Client: Which surface of the target does the binder cover?

Consultant: The target is a globin domain-containing protein from Thiotrichales. The binder, a 67-residue minibinder, lays its second and third helices across a mostly helical face and reaches the target's N-terminal tail. The structures, and every effect on binding discussed here, come from computer prediction rather than measurement.

Client: The target sequence is: MIIQDTLSTKAKAVIKTSTPLLREYGESIAKRTYDILFEKYPQVKPLFAKAPSNQPHLLARSIMAFCENVDNLDSIMKDLEIISQRHVAADVHPGHYTMFGQSLLQAVQEILGKQASEEIICAWKDAYFFFADILIERERELSTNCAAKERTDVATA

The starting binder is: SEFLRELRERAEALVESPEEGASRALRDLLYEIHEALEGSPEEAFRLADELYERRFEFLERRRRERQ

Each mutant is compared with the parent sequence, meaning the best design so far. What does Glu35→Ala do in the binder's second helix?

Consultant: Glu35 only grazes the target's Gln102. The mutant scores about the same as the parent sequence, which stays. Alanine grazes Gln102 too, and binder Arg24 gains packing against target Asp5. The glutamate seems to contribute little.

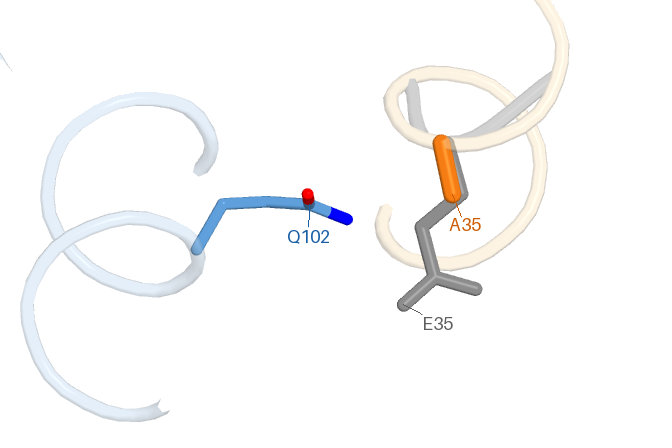
Glu35→Ala beside target Gln102, with the old side chain in gray, the new one in orange and target residues in blue. These views use one predicted model apiece and draw its polar contacts as dashes; only those that persist from model to model count as bonds in the text.

Client: What about Glu38→Thr?

Consultant: Glu38 sits in a binder loop and forms a salt bridge with target Lys40. Predicted binding is essentially unchanged, so the substitution is not kept. Threonine makes no lasting contact with the target, suggesting that the bridge is dispensable, as exposed charge pairs often are.

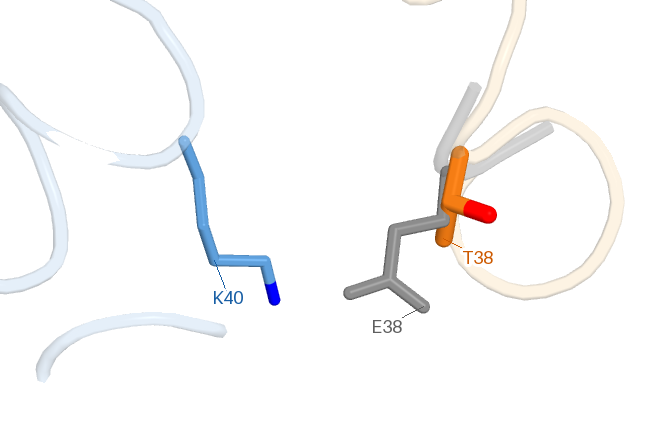
Glu38→Thr with target Lys40.

Client: And His34→Arg?

Consultant: His34, in the second helix, rests against target Thr98 and Gln102. This mutant is predicted to bind far worse and is dropped. It cannot be placed reliably on the target, so its contacts are unknown. A compact ring may fit where a long, charged side chain cannot.

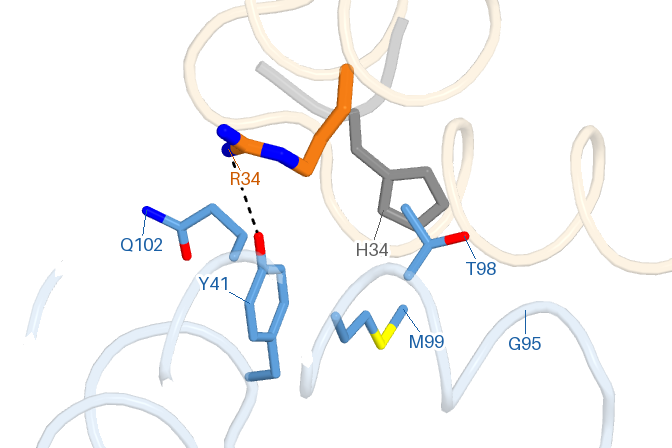
His34→Arg with target Tyr41, Gly95, Thr98, Met99 and Gln102.

Client: What if a charge is reversed, with Glu60→Lys?

Consultant: Glu60, in the third helix, pairs with target Arg140. The mutant is level with the parent sequence by the score and is not adopted. Lysine lies against target Ile2 instead, while binder Leu59 picks up target Ile3. Those contacts may offset the lost salt bridge.

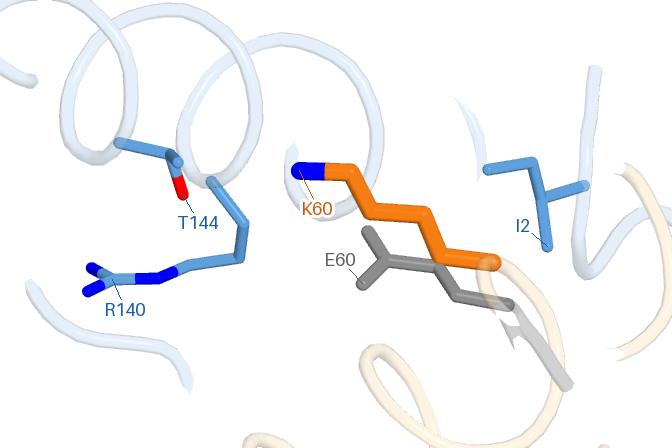
Glu60→Lys with target Ile2, Arg140 and Thr144.

Client: How does Phe45→Tyr fare?

Consultant: Phe45, early in the third helix, covers target His93, Gly95, His96 and Met99. The prediction hardly moves, and phenylalanine stays. Tyrosine covers the same patch, and binder Tyr52 gains a hydrogen bond to target Asp133. The ring probably does the work at position 45, with the hydroxyl merely tolerated.

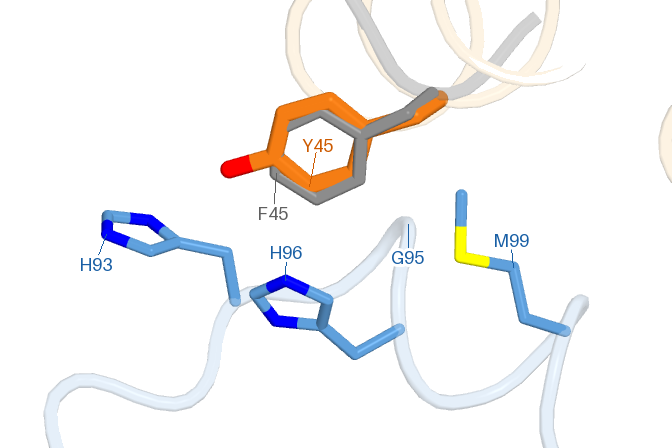
Phe45→Tyr against target His93, Gly95, His96 and Met99.

Client: And Phe56→Met, farther along that helix?

Consultant: Phe56 lies against target Ile3, Ile136, Glu137 and Arg140. The mutant is predicted to bind about as well, leaving the parent sequence in place. Methionine loses Ile136 but keeps the rest, so a flexible hydrophobic side chain can apparently stand in for the ring.

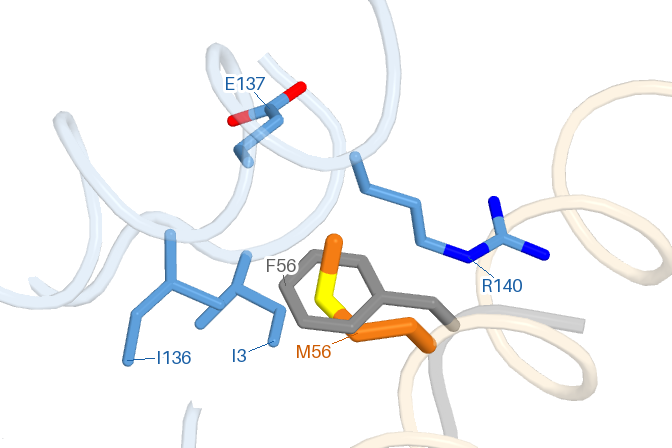
Phe56→Met against target Ile3, Ile136, Glu137 and Arg140.

Client: What happens with Ala48→Trp, Tyr52→Phe and Glu57→Met together?

Consultant: All are in the third helix. Ala48 brushes target Gly95, Tyr52 leans on Pro94 and Ile136, and Glu57 just reaches Arg140. The combination is inferior by the score and is discarded. Its modelled position is too uncertain for contacts to be read. Tryptophan might be too bulky so near Gly95, but no one substitution can be blamed.

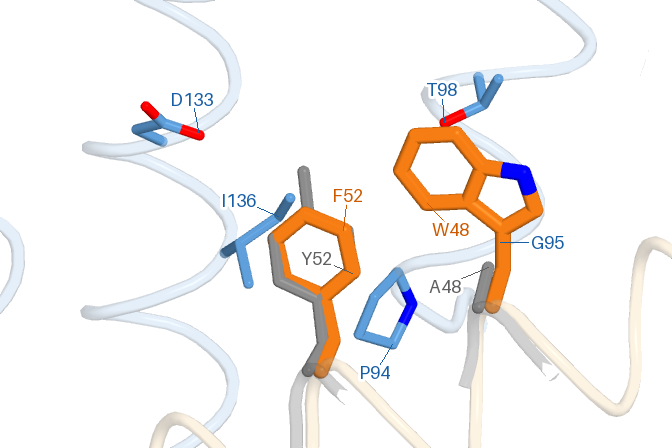
Tyr52→Phe and Ala48→Trp with target Pro94, Gly95, Thr98, Asp133 and Ile136.

Client: What about Glu57→Ala alone?

Consultant: That glutamate has only its marginal contact with target Arg140. The mutant is predicted to bind better and becomes the parent sequence. Alanine is just as marginal there, but binder Phe56 gains target Asp133, while binder Asp49 loses target His93. Alanine favors helices, and removing a charge near the binder's own Glu53 and Glu60 may ease repulsion, though the contacts do not settle the cause.

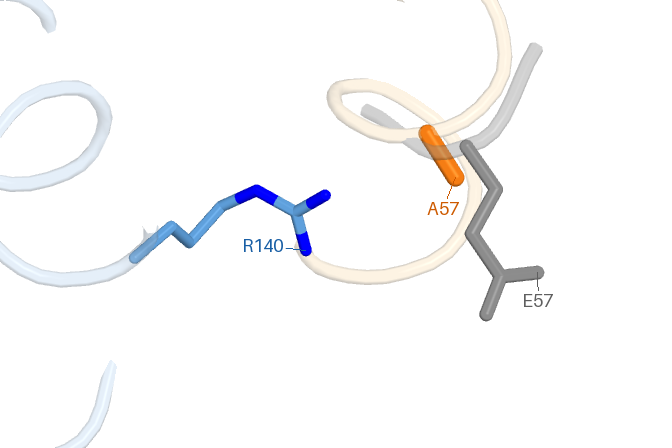
Glu57→Ala near target Arg140.

Client: With Ala57 in place, what does Glu35→Ala do?

Consultant: Glu35 still skims target Gln102. The score shows no real difference, so the substitution is left out. Alanine skims the same residue, and again neither side chain seems to have an advantage.

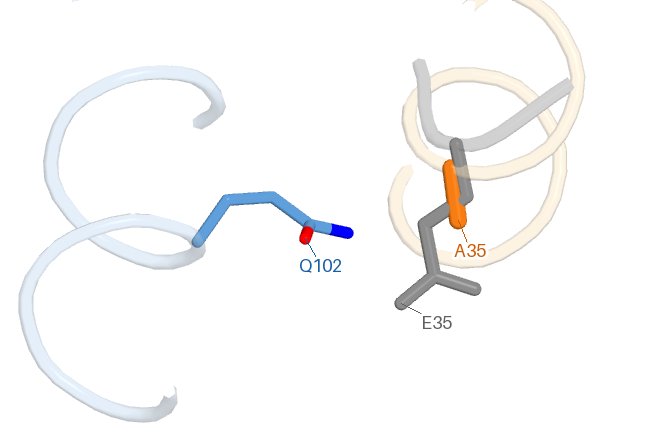
Glu35→Ala next to target Gln102.

Client: How about Tyr31→Leu, Tyr52→Phe and Glu53→Ala?

Consultant: Tyr31, in the second helix, sits against target Gln102, Leu105, Lys125 and Phe129. Tyr52 contacts Pro94 and Ile136, and Glu53 forms a salt bridge with Arg140. Predicted binding is comparable to that of the parent sequence, which stands. Leu31 keeps its neighbors except Leu105, Phe52 retains only Pro94, and Ala53 hardly reaches Arg140. Either each change matters little or their effects cancel.

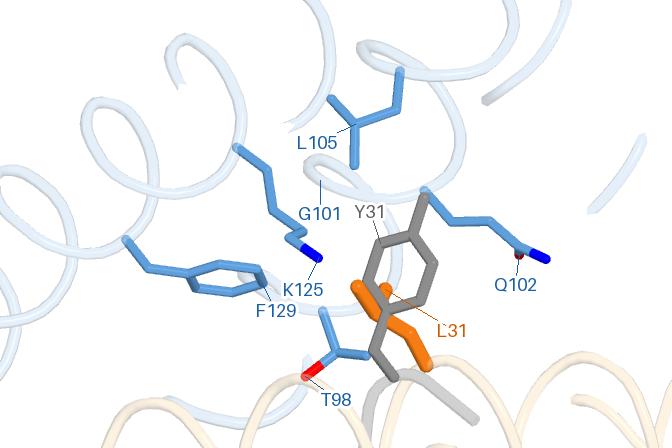
Tyr31→Leu with target Thr98, Gly101, Gln102, Leu105, Lys125 and Phe129.

Client: And Arg24→Glu, Phe56→Asp and Ala57→Leu?

Consultant: Arg24, in the second helix, packs against target Asp5, with a backbone hydrogen bond there and another hydrogen bond to the backbone of Thr6. Phe56 spans target Ile3, Asp133, Ile136, Glu137 and Arg140, while Ala57 grazes Arg140. By the score this mutant is far inferior, and it is rejected. No dependable binding arrangement emerges. New negative charges facing acidic residues, along with lost hydrophobic packing, are plausible causes, but their shares cannot be separated.

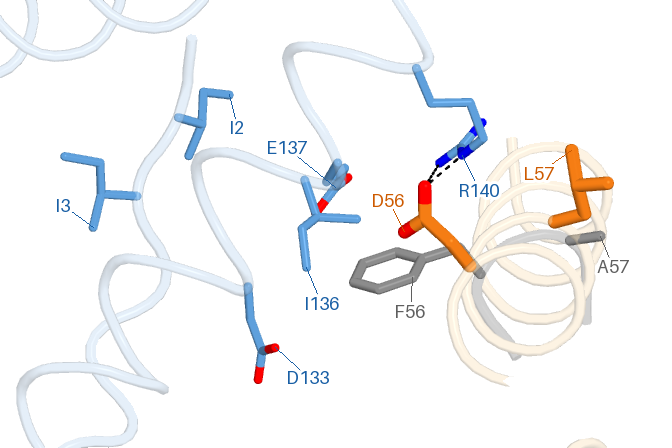
Phe56→Asp and Ala57→Leu with target Ile2, Ile3, Asp133, Ile136, Glu137 and Arg140.

Client: What does Arg46→Glu do?

Consultant: Arg46 is in the third helix and has no persistent contact with the target. The mutant is predicted to bind worse, so arginine stays. Glutamate makes no such contact either, and binder Asp49 regains target His93, which does not explain the decline. Perhaps arginine steadies its own helix by balancing nearby acidic residues.

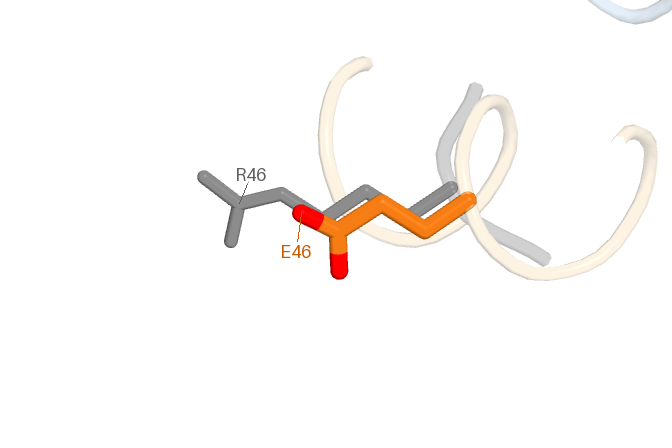
Arg46→Glu, with no target residue close enough to be drawn.

Client: And Tyr31→Leu by itself?

Consultant: Tyr31 occupies the patch formed by target Gln102, Leu105, Lys125 and Phe129. This mutant is predicted to bind far better and takes over as the parent sequence. Leucine contacts Gln102, Lys125 and Phe129, and binder Arg27 loses its packing against target Asp133. Nothing new in the contacts accounts for the gain, though a smaller, nonpolar side chain may seat more comfortably.

The earlier mutant with Leu31 came from the same parent sequence, so Tyr52→Phe and Glu53→Ala together appear to have cancelled this benefit.

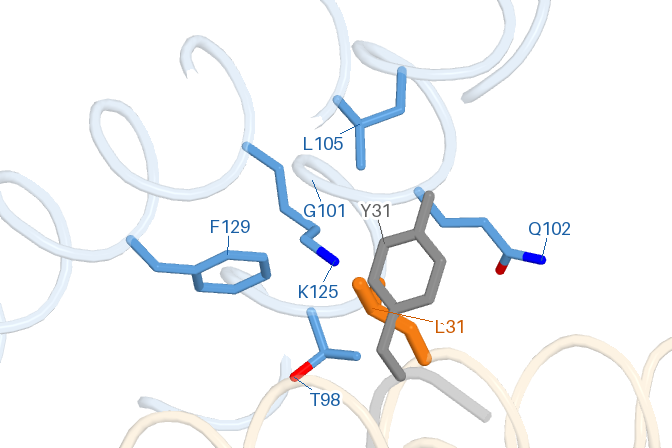
Tyr31→Leu amid target Thr98, Gly101, Gln102, Leu105, Lys125 and Phe129.

Client: What about Gly21→Leu?

Consultant: Gly21 lies in the loop before the second helix, just within reach of target Asp5. The mutant is far inferior by the score and is set aside. Leucine finds no stable partner on the target. Binder His34 gains a hydrogen bond to target Tyr41, and binder Glu53 loses its contact with Pro94. These shifts explain little, but the loop may need a backbone shape that glycine adopts more easily.

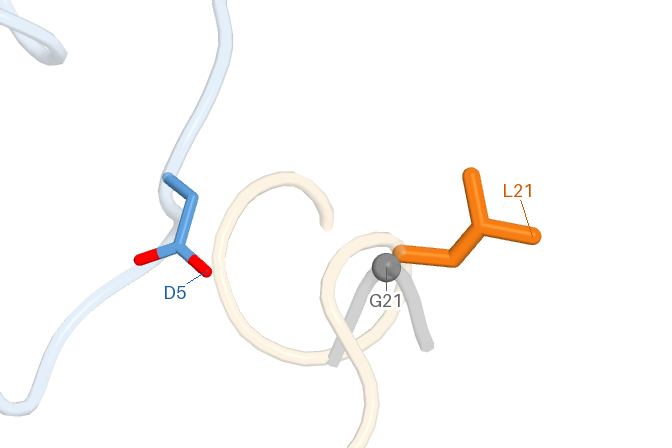
Gly21→Leu near target Asp5.

Client: How do Glu35→Ala, Ala36→Ser and Arg66→Glu fare together?

Consultant: Glu35 lightly touches target Gln102. Neither Ala36, in the following loop, nor Arg66, near the binder's C-terminus, has a steady target contact. The mutant is superior by the score, and all three substitutions enter the parent sequence.

Ala35 now packs against Gln102, while Ser36 and Glu66 remain without steady contacts. Binder Leu30 gains target Thr98. His34 hydrogen-bonds to Thr98 and trades its packing on target Tyr41 for a backbone hydrogen bond, while binder Leu59 and Arg63 release target Ile2. The second helix may be settling closer. No single substitution earns the credit, particularly as Glu35→Ala alone was neutral in earlier backgrounds.

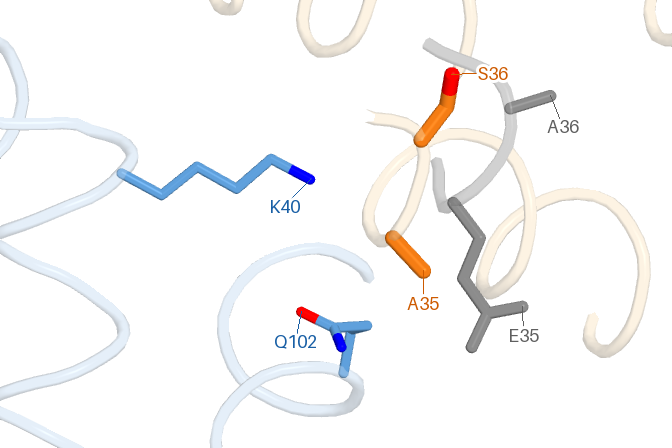
Glu35→Ala and Ala36→Ser with target Lys40 and Gln102.

Client: And Asp28→Glu, Pro41→Arg and Tyr52→Phe?

Consultant: Asp28, in the second helix, forms a salt bridge with target Lys125. Pro41, at the start of the third, rests on target Tyr41. Tyr52 contacts target Pro94, Thr98 and Ile136 and hydrogen-bonds to Asp133. The mutant is predicted to bind much worse and is not carried forward. Its placement is unreliable. Phenylalanine cannot make that hydrogen bond, arginine lacks proline's rigidity, and glutamate's extra length could misalign the bridge, so any of them may contribute.

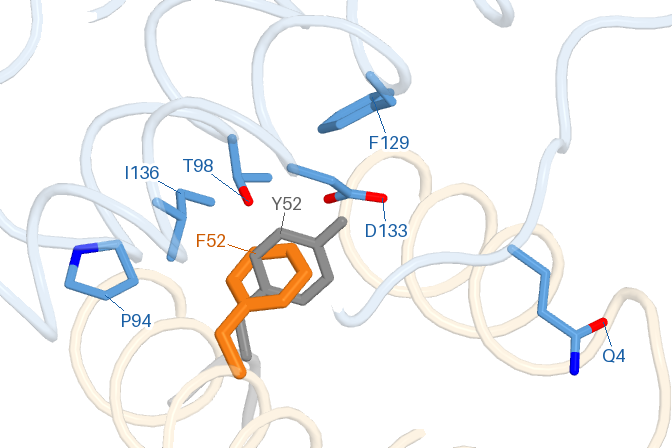
Tyr52→Phe with target Gln4, Pro94, Thr98, Phe129, Asp133 and Ile136.

Client: What about Ala35→Thr, Arg55→Leu and Glu60→Pro?

Consultant: Ala35 sits against target Gln102. In the third helix, Arg55 brushes target Gln4 and Glu60 pairs with Arg140. The score puts this mutant far below the parent sequence, which is retained. The prediction offers no trustworthy complex. Since position 60 tolerated lysine earlier, proline disrupting the helix is a likelier cause than the lost bridge, although the other substitutions may also matter.

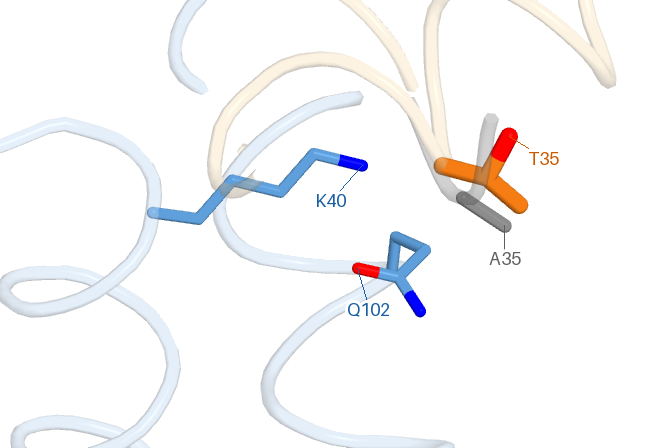
Ala35→Thr with target Lys40 and Gln102, the mutant being overlaid on the earlier design's pose.

Client: Which design comes out best overall?

Consultant: The one carrying Tyr31→Leu, Glu35→Ala, Ala36→Ser, Glu57→Ala and Arg66→Glu. It is predicted to bind far better than the starting binder, and its interface is modelled with confidence.

Its sequence is: SEFLRELRERAEALVESPEEGASRALRDLLLEIHASLEGSPEEAFRLADELYERRFAFLERRRREEQ

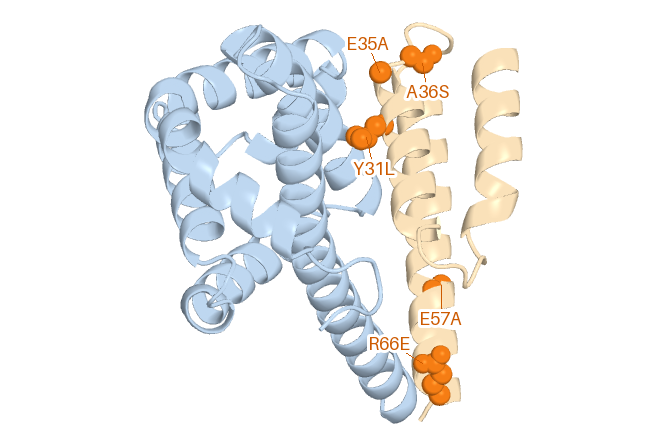
The whole final complex, with the target in pale blue, the binder in pale orange and side chains that differ from the start as orange spheres.

Client: So what does this target want from a binder?

Consultant: Along the binder's second helix, the predictions favor leucine over tyrosine at position 31, against target Gln102, Leu105, Lys125 and Phe129. They favor histidine at 34, which in the best design packs and hydrogen-bonds around target Tyr41, Thr98 and Met99. That design also has Arg24 and Arg27 facing the target's Asp126, Asp5 and Asp133, and Asp28 facing Lys125, though these pairs are not tested singly.

Along the third helix, the predictions support an aromatic ring at 45 over target Gly95, His96 and Met99, a large hydrophobic side chain at 56 near Glu137 and Arg140, and alanine at 57. Keeping Tyr52 near target Asp133 and Glu53 near Arg140 looks prudent, although they are only ever changed in combinations. The salt bridges from positions 38 and 60 each appear replaceable.

The predictions argue against arginine at 34, leucine in place of Gly21 and glutamate in place of Arg46, so residues with little target contact can still matter. With less certainty, they also disfavor acidic residues at 24 and 56, great bulk at 48 and proline within the third helix.